The target is an endonuclease domain-containing protein from Hyphomicrobiales bacteria, and the sequence used here may be just one domain of it. The site spans strands and loops that carry proline and aromatic side chains, along with helical surface rich in charged residues.

Target sequence: MRGLRVLEIRRARELRRLSPAAERILWSRLKSRGLQGAKFVRSEPIGPYFADFACRAAKLVVEIDGETHSSDEEIAHDRRRSAFLQTQGYRVLRFANAQIYENVEAVLDEIAQALTESSGKAD

The starting design is an 89-residue minibinder: MSRRERRRRRARRQGERFFRGLKNARRVFRRAIRELRAAGQHKEAREVAFHYRRTIVKGVKIARRLRDEEGLDDELYDEIKRHLRRMSQ

Structure prediction before any mutation:
């Protein structure tokens, strides 16, 4: 049984490196109005960019950062993308892959709070 | 209409919206790069070219997801792939 467990661990590690598993995890919770009834669209084109998730009604974009070892150029690109989205009236929330892997509920709480704030009413 | 037919229609609509976004991205980024180069602003042109490449990489991932997870038909997928290759030239 040890060999099967090692293969399962290796496979899981490989899948994380080869696919955006964090994006799939978060989408599974946002799709079909799953968070406060908000309609999120995946890969939404806004100007020349594609937002990871967008709720047009709340003017909210949710972005997932790439690897923790992003180059300076990649970081600058992400900042410029966020700045552009903000000029279009969107609030941008950014989460690292690790935040989603380690505690997706905290990520969802933060998104839910932003949705509440965008309604302009706390009552 | 069957569940399979509804899924195919949704995937096609998603693919067409995505494809329009790619065409727009190509137009916007290539125009900006061209103008910066013509103005002698080569550092700025390289920075915009980096944003363009990042957008292409993201586009490849989205196209694969549409085909693999959403059931996008092969004909539209092949058109999108050809466009992505043109964007990267």
């Amino acid at each position: 049984m040890r060999g099967l467990r090692v293969l399962e661990i290796r496979r899981a590690r490989e899948l994380r490196r080869l696919s955006p598993a964090a994006e799939r995890i978060l989408w599974s919770r946002l799709k079909s109005r799953g968070l406060q009834g908000a309609k999120f669209v995946r890969s939404e084109p806004i100007g020349p960019y594609f937002a990871d998730f967008a709720c047009r009604a709340a003017k909210l974009v949710v972005e997932i950062d790439g690897e923790t070892h992003s180059s300076d150029e990649e970081i600058a690109h992400d900042r410029r993308r966020s700045a552009f989205l903000q000029t279009q009236g969107y609030r941008v929330l950014r989460f690292a892959n690790a935040q989603i892997y380690e505690n997706v509920e905290a990520v969802l709480d933060e998104i839910a709070q932003a949705l509440t704030e965008s309604s302009g009413k706390a009552d | 209409m069957s569940r399979r037919e509804r899924r195919r229609r949704r995937a096609r609509r998603q693919g067409e919206r995505f494809f329009r976004g790619l065409k727009n991205a190509r137009r916007v980024f290539r125009r900006a790069i061209r103008e910066l180069r013509a103005a002698g602003q080569h550092k700025e042109a390289r920075e915009v070219a980096f944003h363009y490449r990042r957008t292409i990489v993201k586009g490849v991932k989205i196209a694969r997801r549409l085909r693999d997870e959403e059931g996008l038909d092969d004909e539209l997928y092949d058109e999108i792939k050809r466009h992505l290759r043109r964007m990267s030239q």

The binder's first helix lies along the target's Pro45, Gly47, Pro48, Tyr49 and Phe50, while its second reaches from the target's Arg42 across Phe50 to His77 and Arg80. Every structure and outcome here is a computer prediction, with nothing measured at the bench.

What happens when the binder's asparagine 24 goes to isoleucine and phenylalanine 29 to leucine? Predicted affinity is much lower. Asn24 hydrogen-bonds to the backbone of the target's Gly47, which an isoleucine side chain cannot do, and Phe29 rests against the target's Pro48 and Tyr49. The binder adopts a different pose, in which neither new residue keeps a steady contact.

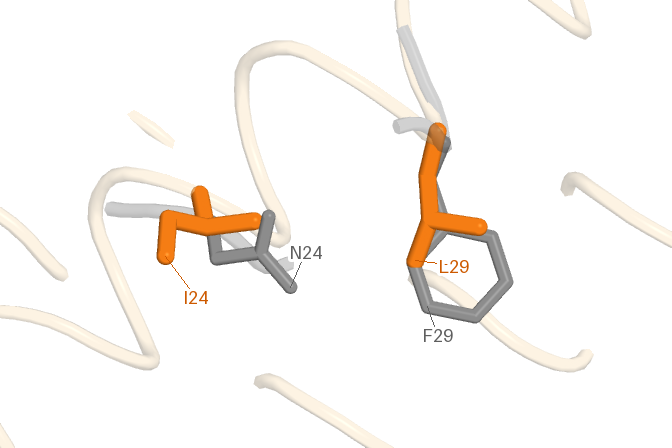
Asparagine 24 to isoleucine and phenylalanine 29 to leucine, with the old binder laid onto the new pose and no target residue near enough to draw; close-ups show old side chains in gray, new ones in orange and target residues in blue. Here and below, any dashes link polar atoms that lie close in one sampled model; a bond that most other predictions lack is treated as absent in the text.

How does changing glutamate 69 to arginine fare? The variant is far less likely to bind, by the model, and has no reliable pose. Glu69 forms a salt bridge with the target's Arg42, so reversing its charge probably turns attraction into repulsion.

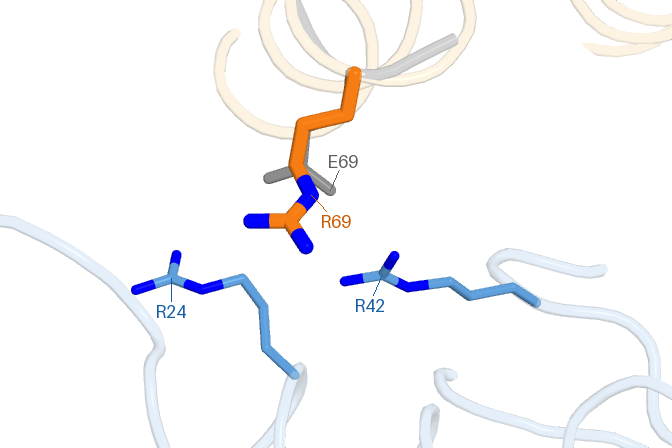
Glutamate 69 to arginine, laid onto the earlier pose beside the target's Arg24 and Arg42.

What about arginine 54 to aspartate, together with arginine 65 to tyrosine? The pair is predicted to destabilize the complex severely, leaving its arrangement uncertain. Arg54 pairs with the target's Glu74 and leans on His77, and an aspartate would bring negative charge toward that glutamate. Arg65 lies against the target's Arg42, despite their like charges, and hydrogen-bonds to Ser43. Either replacement could be responsible.

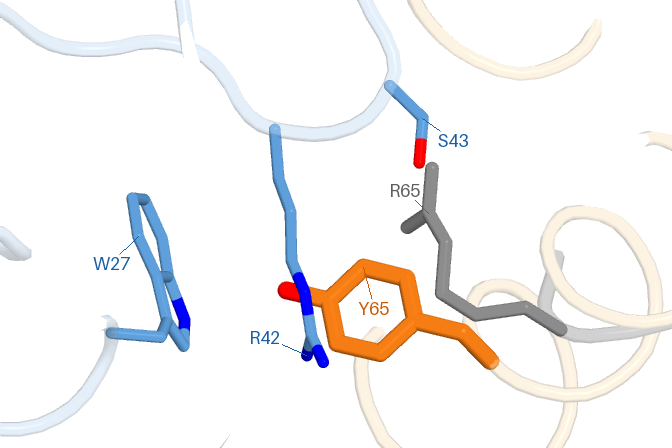
Arginine 65 to tyrosine, with the target's Trp27, Arg42 and Ser43.

What comes of changing glycine 21 to phenylalanine? Predicted affinity falls sharply, and the model cannot place the binder with confidence. Gly21 only grazes the target's Pro45 and Phe50. That might look like a gap to fill, but the helix probably passes too close to admit a ring.

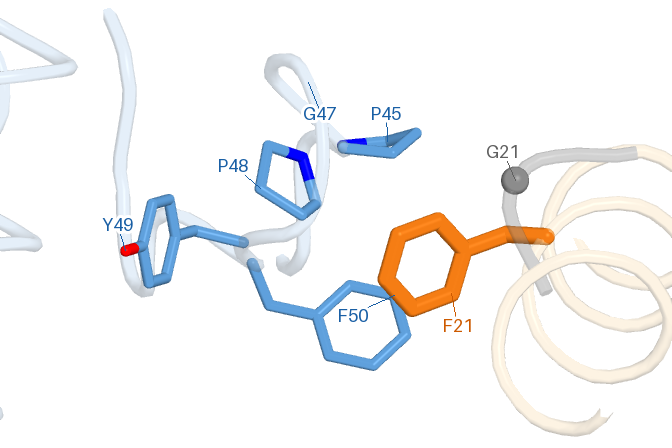
Glycine 21 to phenylalanine, with the target's Pro45, Gly47, Pro48, Tyr49 and Phe50.

Suppose the binder's phenylalanine 29 and phenylalanine 50 both go to tyrosine? By the model, binding becomes much less likely. Each ring gains only a hydroxyl, yet Tyr29 keeps the target's Pro48 while losing Tyr49, and Tyr50 keeps Glu73 while losing Glu74 and His77. The binder's Glu47 now touches Glu73, but His51 stops packing against Arg80 and Arg54 against His77. The hydroxyls may unsettle the fit, though their separate effects are unknown.

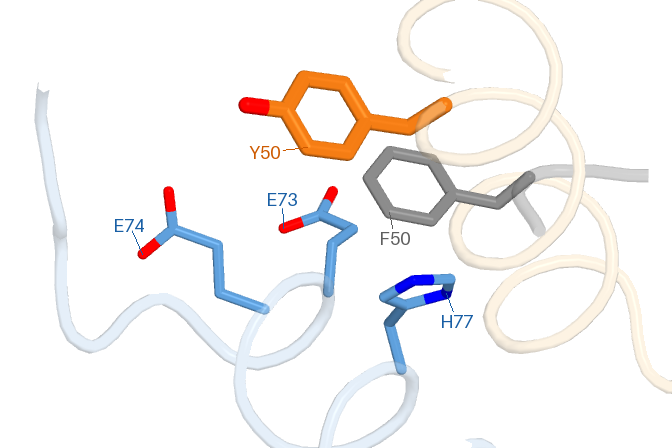
Phenylalanine 50 to tyrosine, with the target's Glu73, Glu74 and His77.

How does the design respond to alanine 25 to valine plus arginine 54 to leucine? Its predicted affinity is far lower. Ala25 sits against the target's Pro48, where a branched valine may be too bulky, and leucine cannot reproduce Arg54's salt bridge to Glu74. The binder docks differently, with neither new side chain steadily touching the target.

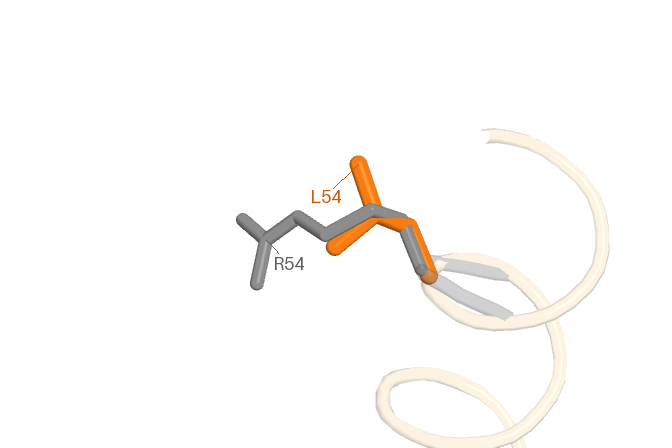
Arginine 54 to leucine, with the old binder laid onto the new pose and no target residue within drawing range.

What if histidine 51 goes to proline and arginine 54 to glutamine? This variant is less likely to bind, by the model. His51 packs against and hydrogen-bonds to the target's His77 and Arg80, but the pose changes and both new residues lack lasting contacts. Proline has no backbone amide hydrogen, so it may distort the second helix.

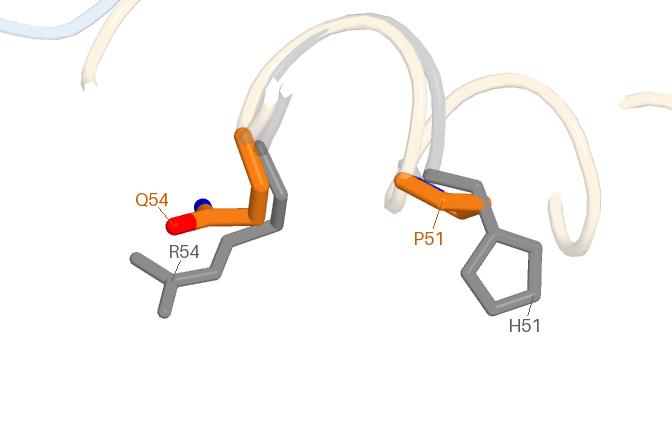
Histidine 51 to proline and arginine 54 to glutamine, with the old binder laid onto the new pose and no target residue close enough to show.

And histidine 51 to tyrosine, paired with isoleucine 62 to tryptophan? The model predicts a strongly destabilized complex and settles on no convincing pose. His51 already lies against the target's His77 and Arg80, and Ile62 against its Ser43 and Phe50. Larger rings could crowd either spot.

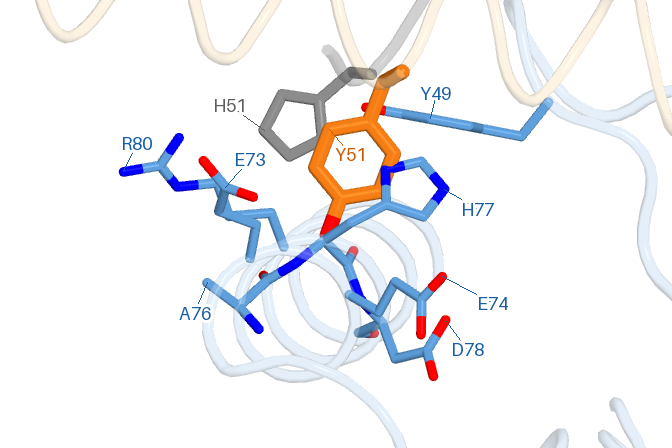
Histidine 51 to tyrosine, laid onto the earlier pose among target residues including Tyr49, His77 and Arg80.

Where do phenylalanine 19 to glutamate and arginine 54 to glutamine lead? Predicted affinity is about the same, and the starting design remains the best so far. Position 19 has no steady target contact before or after. Gln54 gives up the salt bridge to the target's Glu74 but still rests on His77. This suggests that the bridge is dispensable, and that proline was the likelier problem in the earlier pairing with Gln54.

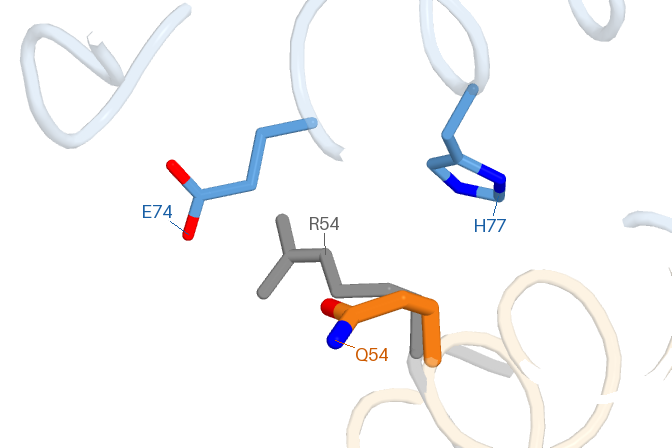
Arginine 54 to glutamine, with the target's Glu74 and His77.

What is the effect of arginine 17 to tyrosine with arginine 65 to lysine? The model rates binding far less likely and finds no dependable placement. The binder's Arg17 forms a salt bridge with the target's Glu44 and touches Pro45, and tyrosine removes the charge that bridge needs. Lysine keeps the charge at 65 but may not reproduce arginine's contacts with the target's Arg42 and Ser43.

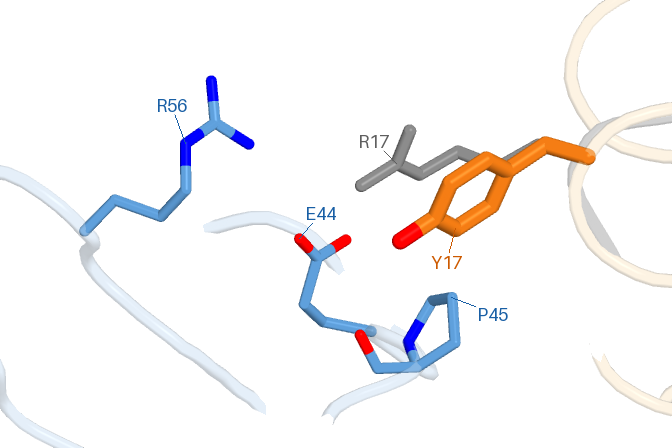
Arginine 17 to tyrosine, laid onto the earlier pose near the target's Glu44, Pro45 and Arg56.

What does alanine 25 to serine do? It is predicted to stabilize the complex, and this variant becomes the best design so far. Serine keeps alanine's packing against the target's Pro48 and adds a hydrogen bond to that residue's backbone. A small hydroxyl seems well suited to reaching the loop without crowding it. Elsewhere, the binder's Glu69 gains a salt bridge to the target's Arg24, while its Arg17 slips away from Pro45.

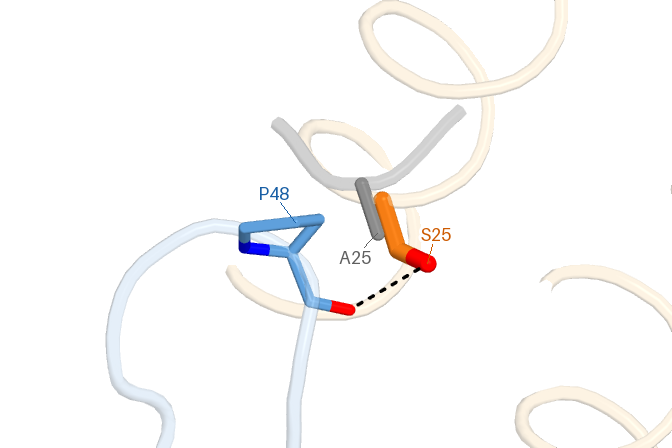
Alanine 25 to serine, with the target's Pro48.

With Ser25 carried forward, how do phenylalanine 18 to glutamate and arginine 54 to aspartate fare? Predicted affinity drops steeply, and the pose is unresolved. Phe18 lies against the target's Phe50, a greasy surface that offers a carboxylate little. Arg54, which in this design just packs against His77, gives way to a short acid near the target's Glu74 and Asp78. Both replacements plausibly contribute.

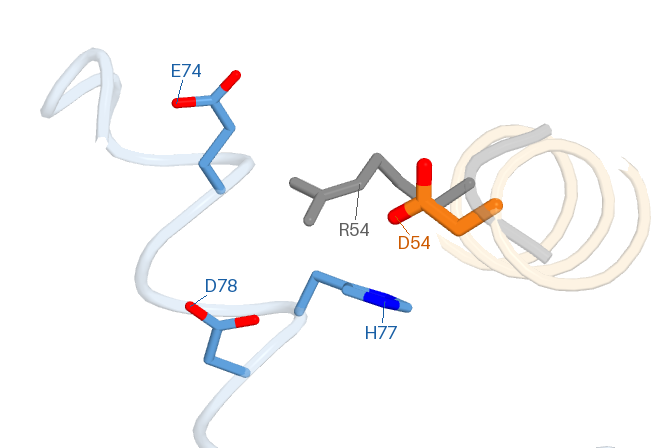
Arginine 54 to aspartate, laid onto the earlier pose beside the target's Glu74, His77 and Asp78.

What about glycine 21 to tryptophan alongside glutamate 69 to glutamine? Together they are predicted to destabilize the complex greatly, with no trustworthy pose. Tryptophan probably meets the same shortage of room near the target's Pro45 and Phe50 as phenylalanine did. Glutamine, meanwhile, lacks the charge behind Glu69's salt bridges to the target's Arg24 and Arg42.

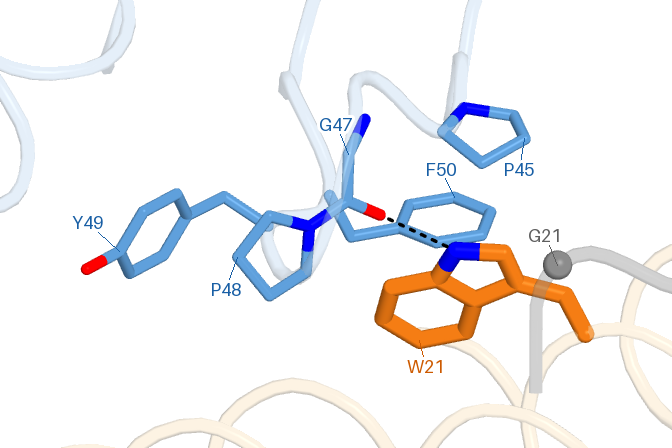
Glycine 21 to tryptophan, with the target's Pro45, Gly47, Pro48, Tyr49 and Phe50.

How does arginine 67 to glutamate turn out? The variant is much less likely to bind, by the model, which cannot position it reliably. Arg67 sits near the target's own Arg17, so an acid might have been expected to relieve repulsion. The contacts do not explain this result.

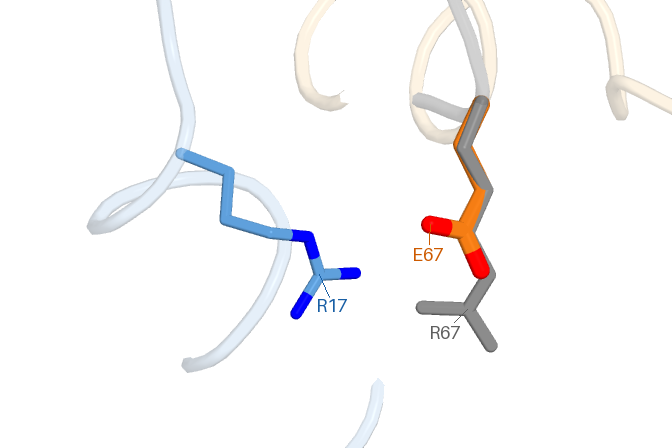
Arginine 67 to glutamate, laid onto the earlier pose near the target's Arg17.

Suppose the binder's arginine 17 goes to lysine and histidine 51 to serine? Predicted affinity is higher, and both replacements join Ser25 in the best design so far. Lys17 keeps the salt bridge to the target's Glu44, restores packing against Pro45 and no longer sits close to the positive Arg56. Ser51 retains the hydrogen bond and packing with the target's His77 while letting go of Arg80. Less repulsion or less crowding could explain the gain, as neither replacement is tested alone.

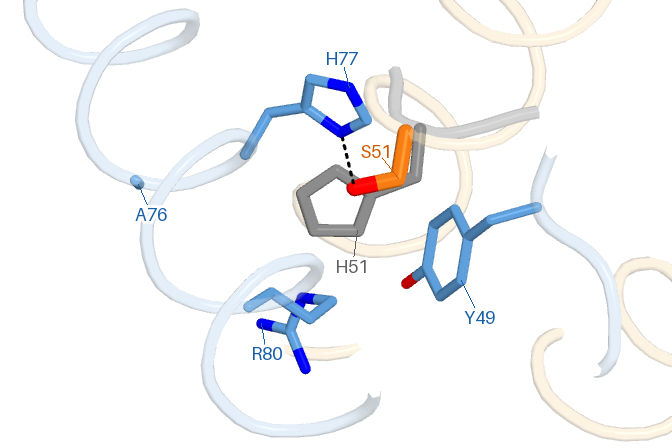
Histidine 51 to serine, with the target's Tyr49, Ala76, His77 and Arg80.

What follows from the binder's phenylalanine 50 to tyrosine and lysine 58 to glutamate? The complex is predicted to be far less stable, with no clear pose. Lys58 forms salt bridges with the target's Asp52 and Glu63, lies against its Phe50 and hydrogen-bonds to that residue's backbone. Glutamate would face those acids with a like charge, though Arg81 is also nearby. Tyr50 may add to the loss, having lost contacts in an earlier variant.

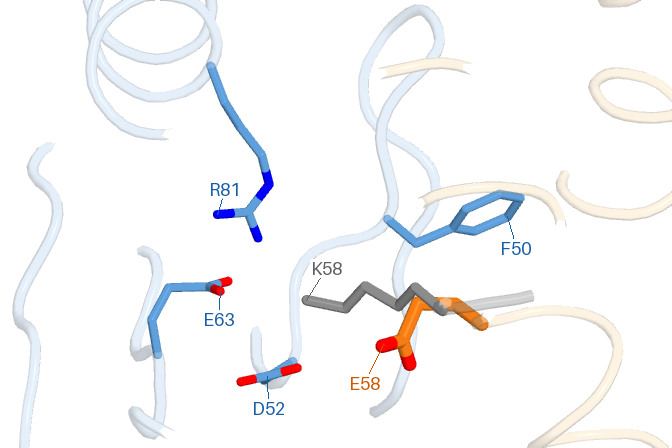
Lysine 58 to glutamate, laid onto the earlier pose among the target's Phe50, Asp52, Glu63 and Arg81.

What happens with glutamate 47 to glutamine? Predicted affinity is essentially unchanged, so Glu47 stays. Its salt bridge to the target's Arg80 gives way to a backbone hydrogen bond with the same residue, suggesting that charge is optional here.

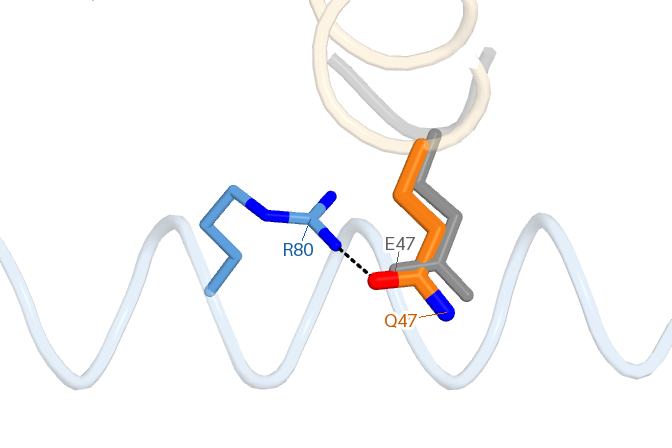
Glutamate 47 to glutamine, with the target's Arg80.

How about serine 51 to tryptophan with isoleucine 62 to histidine? By the model, this variant is far less likely to bind. Trp51 touches the target's Tyr49, His77 and Arg81 but loses the hydrogen bond to His77. His62 touches Arg42 and hydrogen-bonds to Ser43, but leaves the target's Phe50. The pose shifts: the binder's Arg65 gains a salt bridge to Glu23, Lys17 nears the like-charged Arg56, Phe50 loses Glu73, Arg54 loses His77 and Lys58 loses its backbone hydrogen bond. The new contacts apparently cost more than they add.

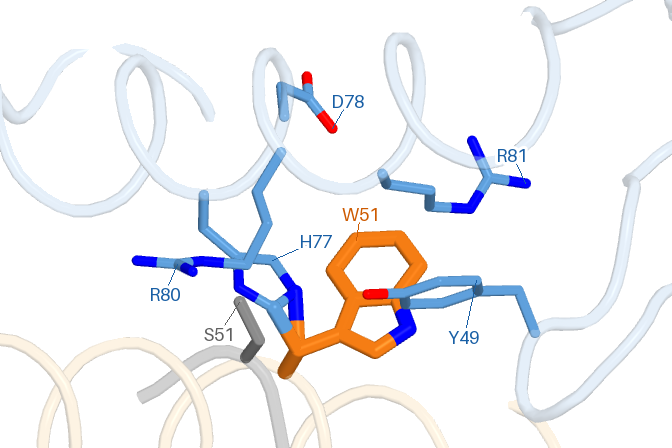
Serine 51 to tryptophan, with the target's Tyr49, His77, Asp78, Arg80 and Arg81.

The best design overall carries arginine 17 to lysine, alanine 25 to serine and histidine 51 to serine. Its predicted affinity is much higher than the starting design's, and its interface is modelled with confidence.

Final sequence: MSRRERRRRRARRQGEKFFRGLKNSRRVFRRAIRELRAAGQHKEAREVAFSYRRTIVKGVKIARRLRDEEGLDDELYDEIKRHLRRMSQ

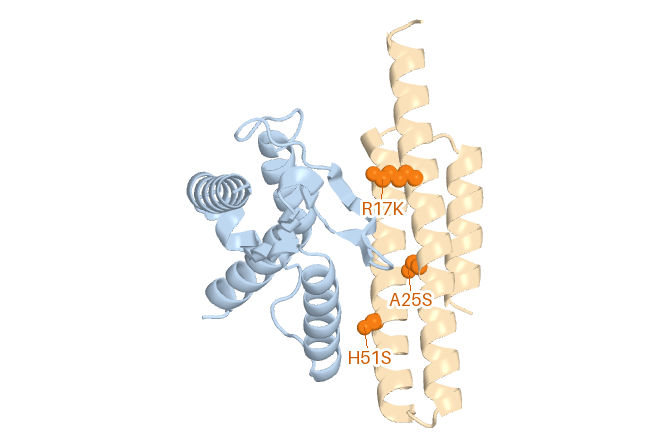
The whole final complex, with the target in pale blue, the binder in pale orange and side chains that differ from the start as orange spheres.

For this target, the predictions favor covering its Phe50 with the binder's Phe18, Leu22, Thr55 and Ile62, and following its neighboring loop closely. That means glycine at binder position 21, backbone hydrogen bonds from Asn24 and Ser25, and Val28 and Phe29 against the target's Pro48. Along the target's helix, they favor phenylalanine at binder position 50, a small polar residue at 51 and a side chain at 54 that can rest on His77.

The favored charges are Lys17 facing the target's Glu44, Lys58 facing Asp52 and Glu63, and Glu69 facing Arg24 and Arg42. Charge appears optional at 47 and 54, while Arg65 and Arg67 seem best left alone. The clearest things to avoid are bulk at 21 and charge reversal at 67 or 69. Large rings at 51 or 62, proline at 51, tyrosine at 50 and acids at 18, 54 or 58 also look unfavorable, though that evidence comes only from paired replacements.